The binder, an antibody Fv, covers a surface of the UPF0250 protein NMB1218 made of exposed strands, a polar loop and the edge of a helix. All structures and binding effects described here are computed, and none has been measured.

Target: MTEQKNKTSLIEFPCTFPLKVMGAVHPEFEQAVLDTVRLHAPDTQAHHITTRPSSKGNYTGATVQVKVENQEQLDNIYRALTSHELVKVVL

Starting design: VH: DVQLVESGGGLVQPGGSRKLSCAASGFTVSDYDMHWVRQAPEKGLEWVAYIKNGGDSTYYADTVKGRFTISRDNPKNTLFLQMTSLRSEDTAMYYCARFPDIDDFDPEDEVVWGAGTTVTVSS VL: DIQLTQSPASLAVSLGQRVTISCRASESLPPTGSGGRQWYQQKPGQPPKLLIYAVLLLASGVPARFSGSGSGTDFSLNIHPVEEDDIAMYFCQQILDGTATFGGGTKLEIK

Computed backbone of the complex, before any changes:
């Protein structure tokens, strides 16, 4: 009984989760990400976000270190980010 | 333009050794996770090995662990695969490749494959 | 290690039809696993060519008749309409913890 049958439950909550977001080159992108994450994780602050340009400069990447208590909270954050007009992909 | 060019393939006897080279141009090899992937004749793609960007951490498929060594030479911008104790099932086209970095994802970083080099292990 | 089950192994369709190729990971993945999911096309004598990355993002220069979808353990490649240039092998990929697992491949032929 050597093979893992149920590895999909490997996120152990609570945790600090590194959300990865790709979106528009836009002055409000970082703030939009922060505000959106704060809808479900209000203790998230600006210093939890780092950004960088994509290699050709057509996108901005953001990593948000977010404290999450459970899967439902994390899923809600993903849905909210995915719905934002400045966000292209949530990883 | 980014490019990967493999060399060093050829015919080798079972139990023999061979070192493959992969010369990169258009980017710095040590900045990226770099991979070897092989494809046996008329078969699918099999991941072989990976070396992590920025460091010397290496990882191997179970089928080659202990026999193959991935490495790079940063001044020459070149990736290597040292193969030892070769078996007939190691016969394949060997590709070096750069894939997306899941920790630092960038949709504009190119996925790059070399043209491949063939290793034939024949008794 | 993750196993990827790709289906079908082969198919033949008429020009203009829709093709769906499926890939299933042996494990359900967290939402962040999508970034490691690609589709490749490989024609005889050539290295693979990227079609789709991160489940749904079309690679540069790839025609819009290719599209991707999926979530959880399942992701798919769709081709509509199928053209003669699409005769090839197709492979899915999952990158996780550095390992770059591939599906078994799908051979697409035109009737």

Numbering is sequential along each chain shown. Binder residues are marked HC (heavy chain) or LC (light chain), and unmarked residues belong to the target. At the start, CDR-H3 reaches from Lys20 and Met22 to the Ser54–Tyr59 loop, while the light chain touches Thr8, Tyr78 and Val89. Each round modifies the reference, the best design so far.

## Round 1

With HC E108D/LC Y53K, computed binding goes up, and the variant becomes the reference. In CDR-H3, HC Asp108 keeps the hydrogen bonds that glutamate makes to Ser54, Asn58 and the Lys56–Asn58 backbone, losing a backbone bond to Ser55. The shorter acid may fit this loop more snugly. Framework position LC 53 has no lasting contact before or after, but its contribution cannot be separated.

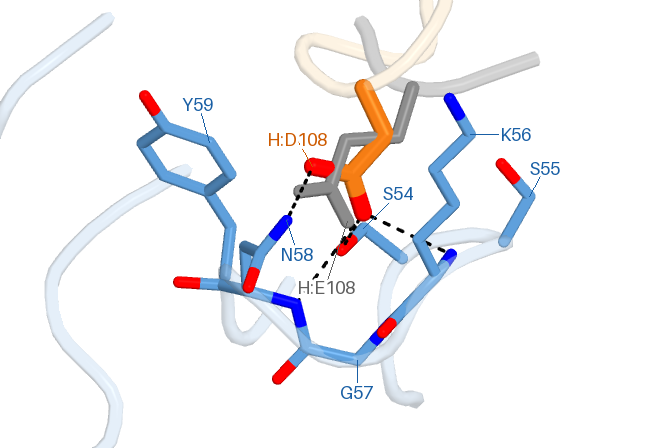
HC E108D at the Ser54–Tyr59 loop, with the old side chain gray, the new one orange and target residues blue. Only one of the repeated predictions is pictured each time, with dashes for its possible hydrogen bonds; only those that persist from model to model count as bonds in the text.

## Round 2

HC F105Y/LC P31I leaves predicted binding about the same. HC Tyr105 lies against Val89 and Leu91 as phenylalanine does, and its hydroxyl finds no partner. In CDR-L1, LC Ile31 only grazes the helix where proline rests on Tyr78. The reference stands.

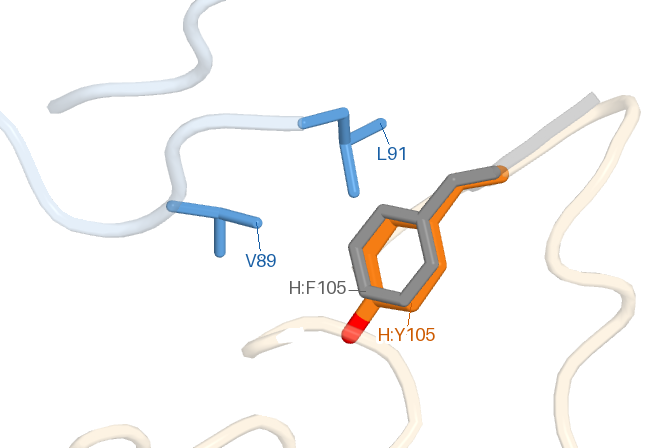
HC F105Y beside Val89 and Leu91.

## Round 3

LC P31I/T32M is neutral in the calculation and is not kept. LC Ile31 now meets both Leu74 and Tyr78, whereas LC Met32 retains little of threonine's contact with Tyr78. The gain and loss may cancel.

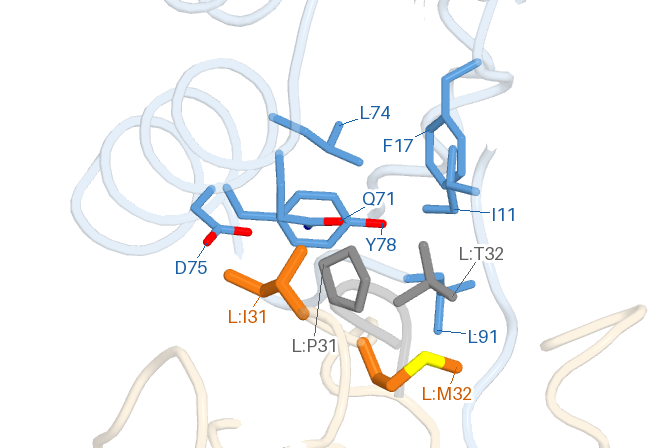
LC P31I/T32M near Leu74, Asp75 and Tyr78.

## Round 4

HC D108Y/LC G35I is strongly disfavored by the calculation. No reliable complex emerges, so the new contacts are unknown. Tyrosine removes the carboxylate that engages the polar loop, and isoleucine adds bulk to CDR-L1 near Leu91; either could be responsible.

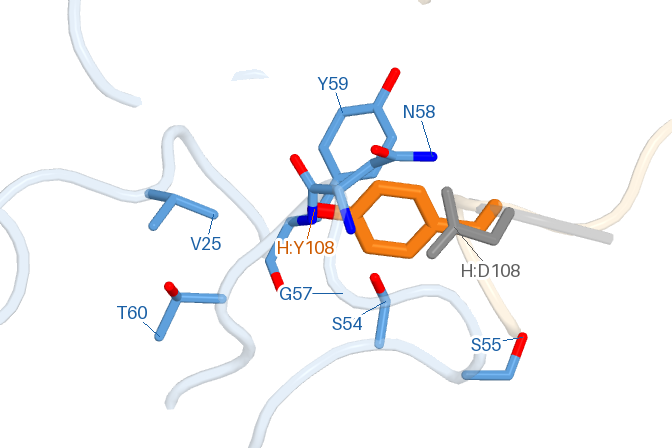
HC D108Y, overlaid on the reference pose, near Ser54, Gly57, Asn58 and Tyr59.

## Round 5

HC D108L alone is predicted to bind far more weakly, again without a dependable binding mode. Leucine is close to aspartate in size, but its side chain cannot accept hydrogen bonds. The loop therefore appears to need the polar group.

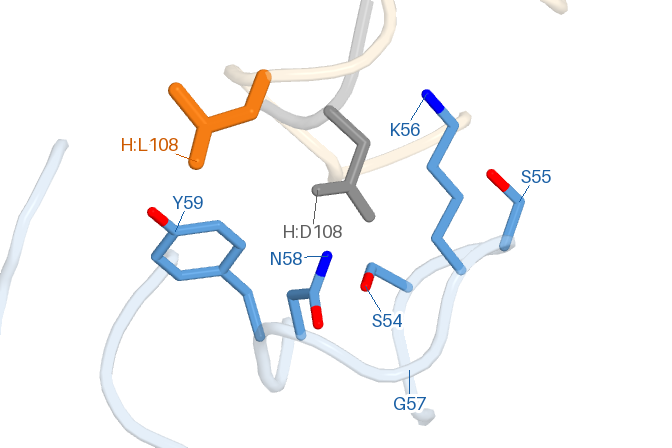
HC D108L at the Ser54–Tyr59 loop.

## Round 6

For LC S34E/G35N, the predicted effect is negative. LC Ser34 hydrogen-bonds to the Val90 backbone, while glutamate holds no stable contact. LC Asn35 leans more firmly on Leu91 than glycine does, and the binder shifts. A charge may be unwelcome beside this nonpolar strand, although neither substitution is tested alone.

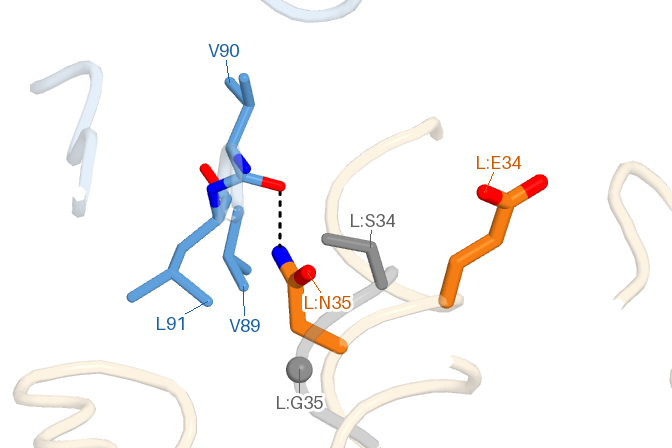
LC S34E/G35N beside Val89, Val90 and Leu91.

## Round 7

HC D108L/LC L96Y underperforms badly in silico, and its placement is uncertain. LC Leu96, in CDR-L3, has no persistent target contact, and tyrosine there does not make up for the missing aspartate.

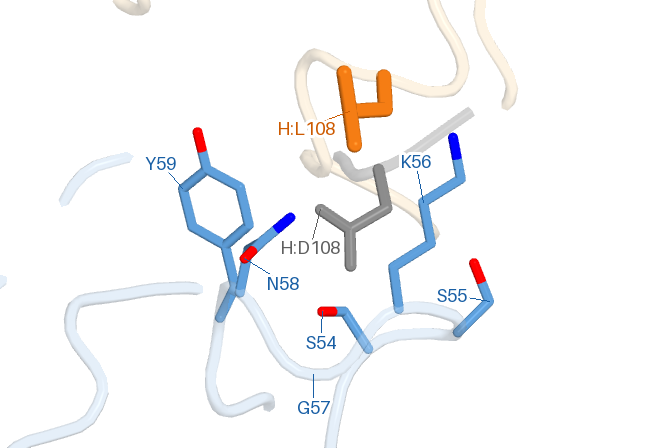
HC D108L, superimposed on the reference pose, at the Ser54–Tyr59 loop.

## Round 8

LC P31Y makes no clear difference to computed binding. The ring preserves the contact with Tyr78 and adds Leu74. As with isoleucine, reaching further along the helix brings no evident benefit, and proline stays.

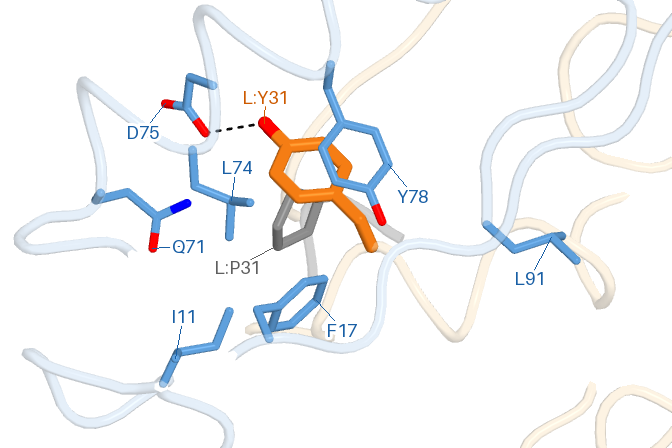
LC P31Y near Leu74 and Tyr78.

## Round 9

With HC D108L/LC S28K, computed binding goes down sharply and no trustworthy arrangement is found. LC Ser28, in CDR-L1, has no regular contact in the reference. Leucine at HC 108 is enough to account for the result.

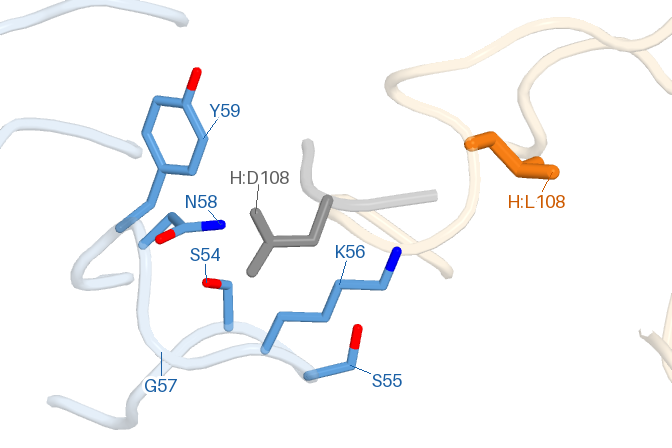
HC D108L, placed on the reference pose, beside residues Ser54 to Tyr59.

## Round 10

HC P100F/LC T32M is predicted to bind far more tightly and becomes the reference. LC Met32 lies along Asp75 and Tyr78, where threonine reaches only Tyr78. The binder repositions, bringing LC Leu29 onto Ser9 and LC Pro30 onto Phe17.

Neither residue at HC 100 keeps a target contact, so any effect there is presumably indirect, perhaps through the shape of CDR-H3. The methionine accompanied no gain in round 3, and the credit here belongs to the pair.

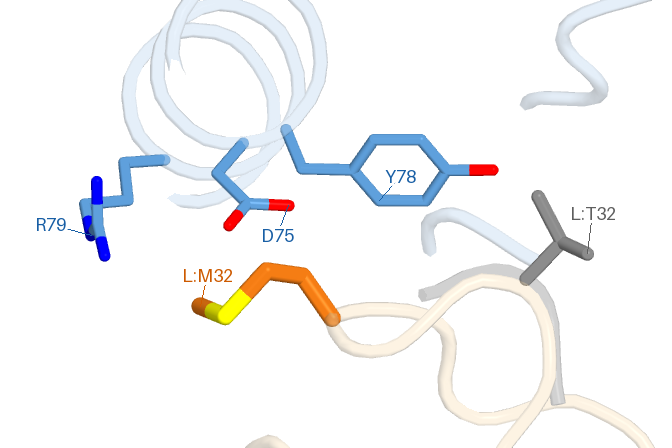
LC T32M beside Asp75, Tyr78 and Arg79, with the old binder laid onto the new pose.

## Round 11

The predicted effect of HC D106S is strongly negative. Serine preserves the hydrogen bonds to Ser55 but loses aspartate's packing against Ser54 and Ser55. The binder moves, and HC Glu110 loses its salt bridge to Lys56, although HC Asp103 gains one to Lys20. Aspartate's size or charge may help hold CDR-H3 in register.

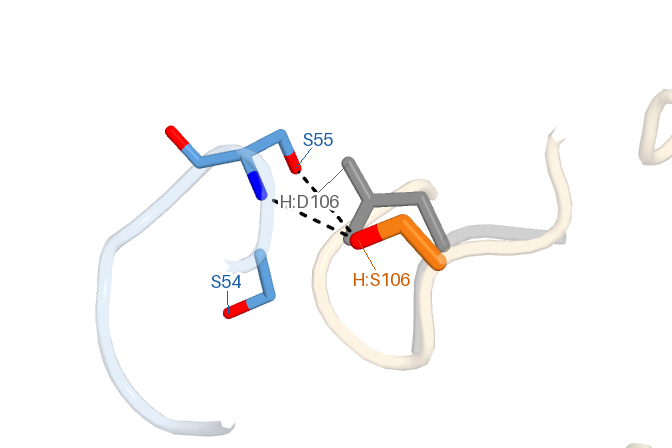
HC D106S beside Ser54 and Ser55.

## Round 12

LC L57P is disfavored by the calculation. In CDR-L2, leucine covers Lys88 and Val89, but proline reaches only Val89, and neighboring LC Leu56 loses its hold on that residue. Proline's shorter reach and constrained backbone probably suit this strand less well.

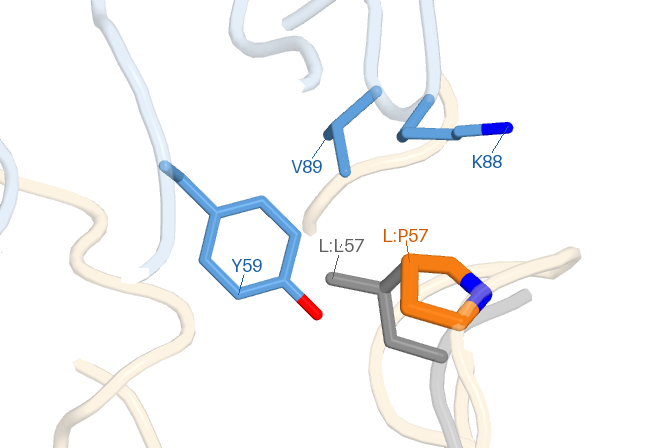
LC L57P near Tyr59, Lys88 and Val89.

## Round 13

Computed binding goes down steeply with HC P107Y/LC L56S. HC Tyr107 keeps proline's contact with Met22 but loses Tyr59, and LC Ser56 gives up leucine's contact with Val89. The complex rearranges. Both changes disturb nonpolar packing, so either may contribute.

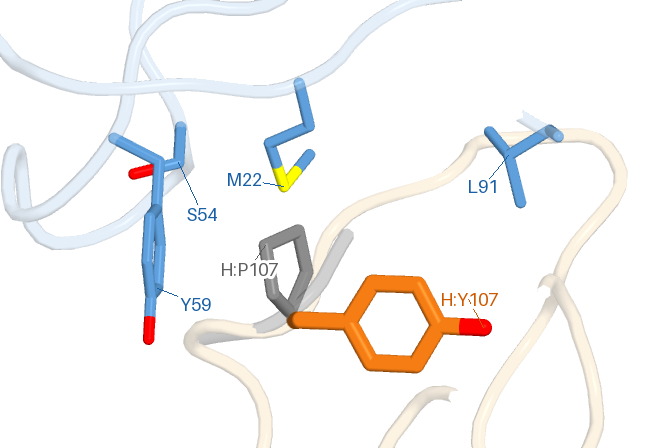
HC P107Y near Met22 and Tyr59.

## Round 14

HC S30G/LC G35T performs about as well as the reference in silico and is not adopted. HC 30, in CDR-H1, has no sustained contact in either form. LC Thr35 adds a hydrogen bond to the Leu91 backbone, while LC Leu29 leaves Ser9, with no apparent net gain.

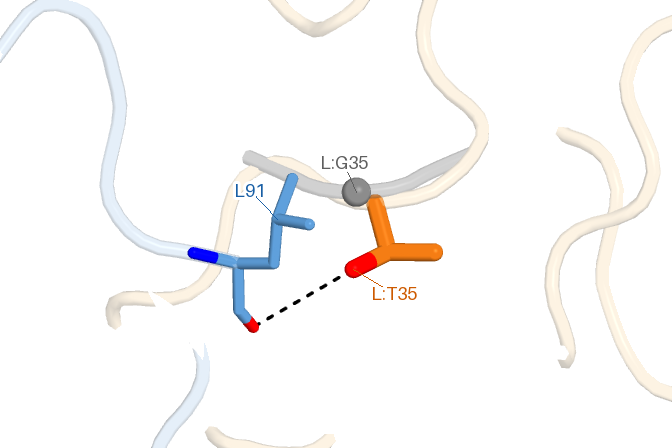
LC G35T beside Leu91.

## Round 15

LC S34F outperforms the reference in silico and replaces it. Phenylalanine gives up serine's side-chain hydrogen bond to Val90, keeps the backbone-to-backbone bond and settles against Val89. LC Ala54 also meets Val89, and HC Phe105 gains Met22. Together with the glutamate result, this suggests that nonpolar cover matters more here than a polar side chain.

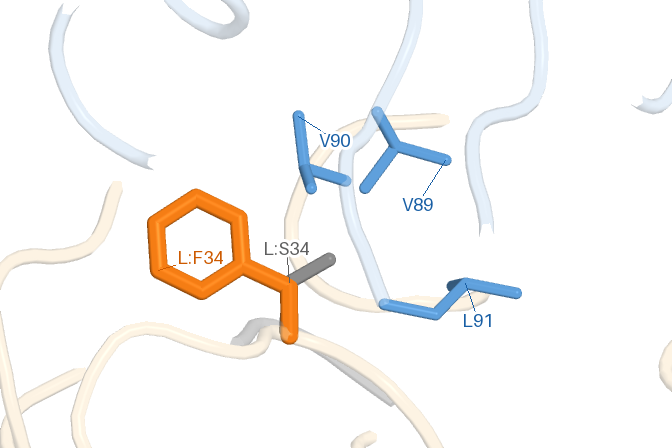
LC S34F beside Val89, Val90 and Leu91.

## Round 16

HC D108G/LC G33S is predicted to bind much more weakly, and no credible complex forms. LC Gly33 only brushes Tyr78, Val90 and Leu91, and the effect of serine there is unresolved. Like leucine and tyrosine, glycine at HC 108 lacks the carboxylate, which is the likelier cause.

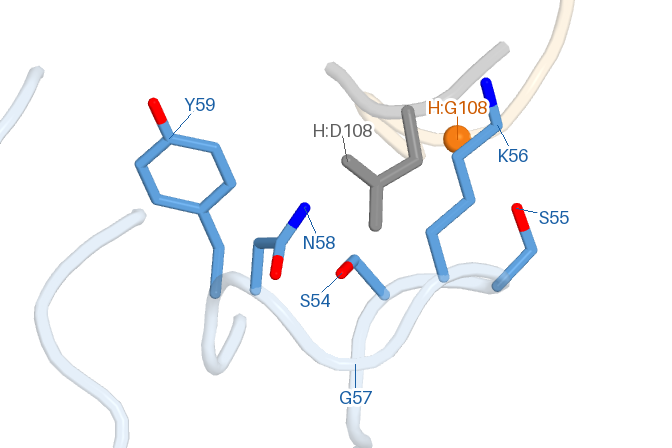
HC D108G at the Ser54–Tyr59 loop.

## Round 17

HC D104G/LC A54F underperforms in silico. Glycine removes the CDR-H3 salt bridge to Arg52. LC Phe54 extends alanine's contact from Val89 to Leu91, but LC Leu56 comes off Val89. The lost charge pair, crowding in CDR-L2 or both could explain the decline.

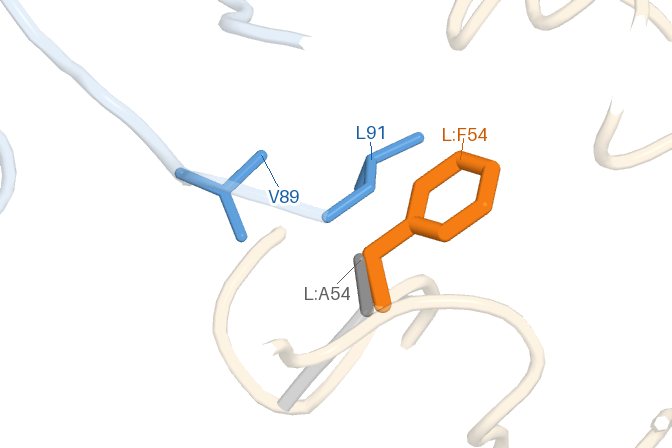
LC A54F beside Val89 and Leu91.

## Round 18

LC L56M has a large negative predicted effect. Methionine still touches Val89, yet the binder shifts, losing contacts from HC Asp103 to Lys20, HC Phe105 to Met22 and LC Pro30 to Phe17. The local contact does not explain this. Leucine's branched shape, absent in both methionine and serine, may help set the binder's position.

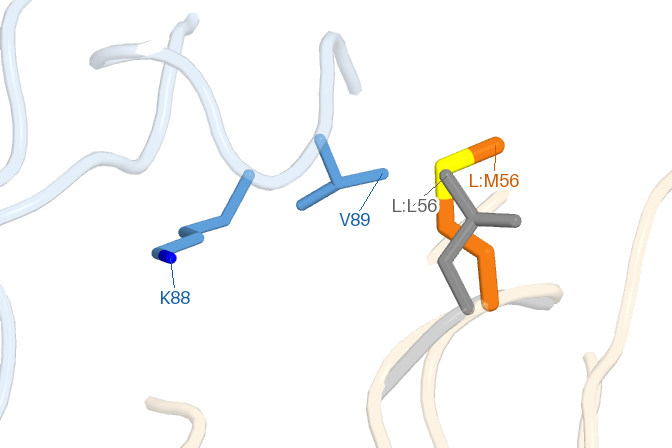
LC L56M near Lys88 and Val89.

## What the target favors

The best design is the round 15 variant, carrying HC P100F/E108D and LC T32M/S34F/Y53K. It is predicted to bind far more tightly than the start, with a confidently modelled interface.

Final design: VH: DVQLVESGGGLVQPGGSRKLSCAASGFTVSDYDMHWVRQAPEKGLEWVAYIKNGGDSTYYADTVKGRFTISRDNPKNTLFLQMTSLRSEDTAMYYCARFFDIDDFDPDDEVVWGAGTTVTVSS VL: DIQLTQSPASLAVSLGQRVTISCRASESLPPMGFGGRQWYQQKPGQPPKLLIKAVLLLASGVPARFSGSGSGTDFSLNIHPVEEDDIAMYFCQQILDGTATFGGGTKLEIK

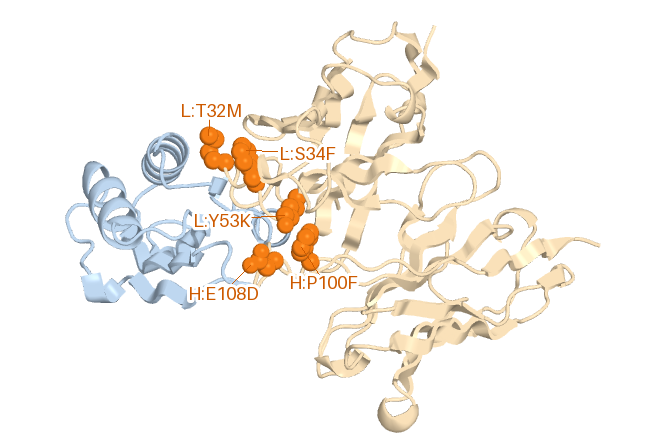
The final complex, with the target pale blue, the binder pale orange and side chains that differ from the start as orange spheres.

At the Ser54–Tyr59 loop, the predictions favor an acidic CDR-H3: a carboxylate at HC 108, with aspartate in the best design, and aspartate at HC 106. HC Asp104 and HC Glu110 pair with Arg52 and Lys56, though neither is tested alone.

On the strands, they favor fitted nonpolar side chains. HC Phe105 and HC Pro107 cover Met22, while LC Phe34, LC Leu56 and LC Leu57 surround Val89. At the helix, LC Met32 is favored in combination with HC Phe100, whereas larger residues at LC 31 add no clear benefit.

The calculations argue against removing the acids at HC 106 and HC 108 or replacing the CDR-L2 leucines, even with methionine at LC 56, and more tentatively against a negative charge at LC 34.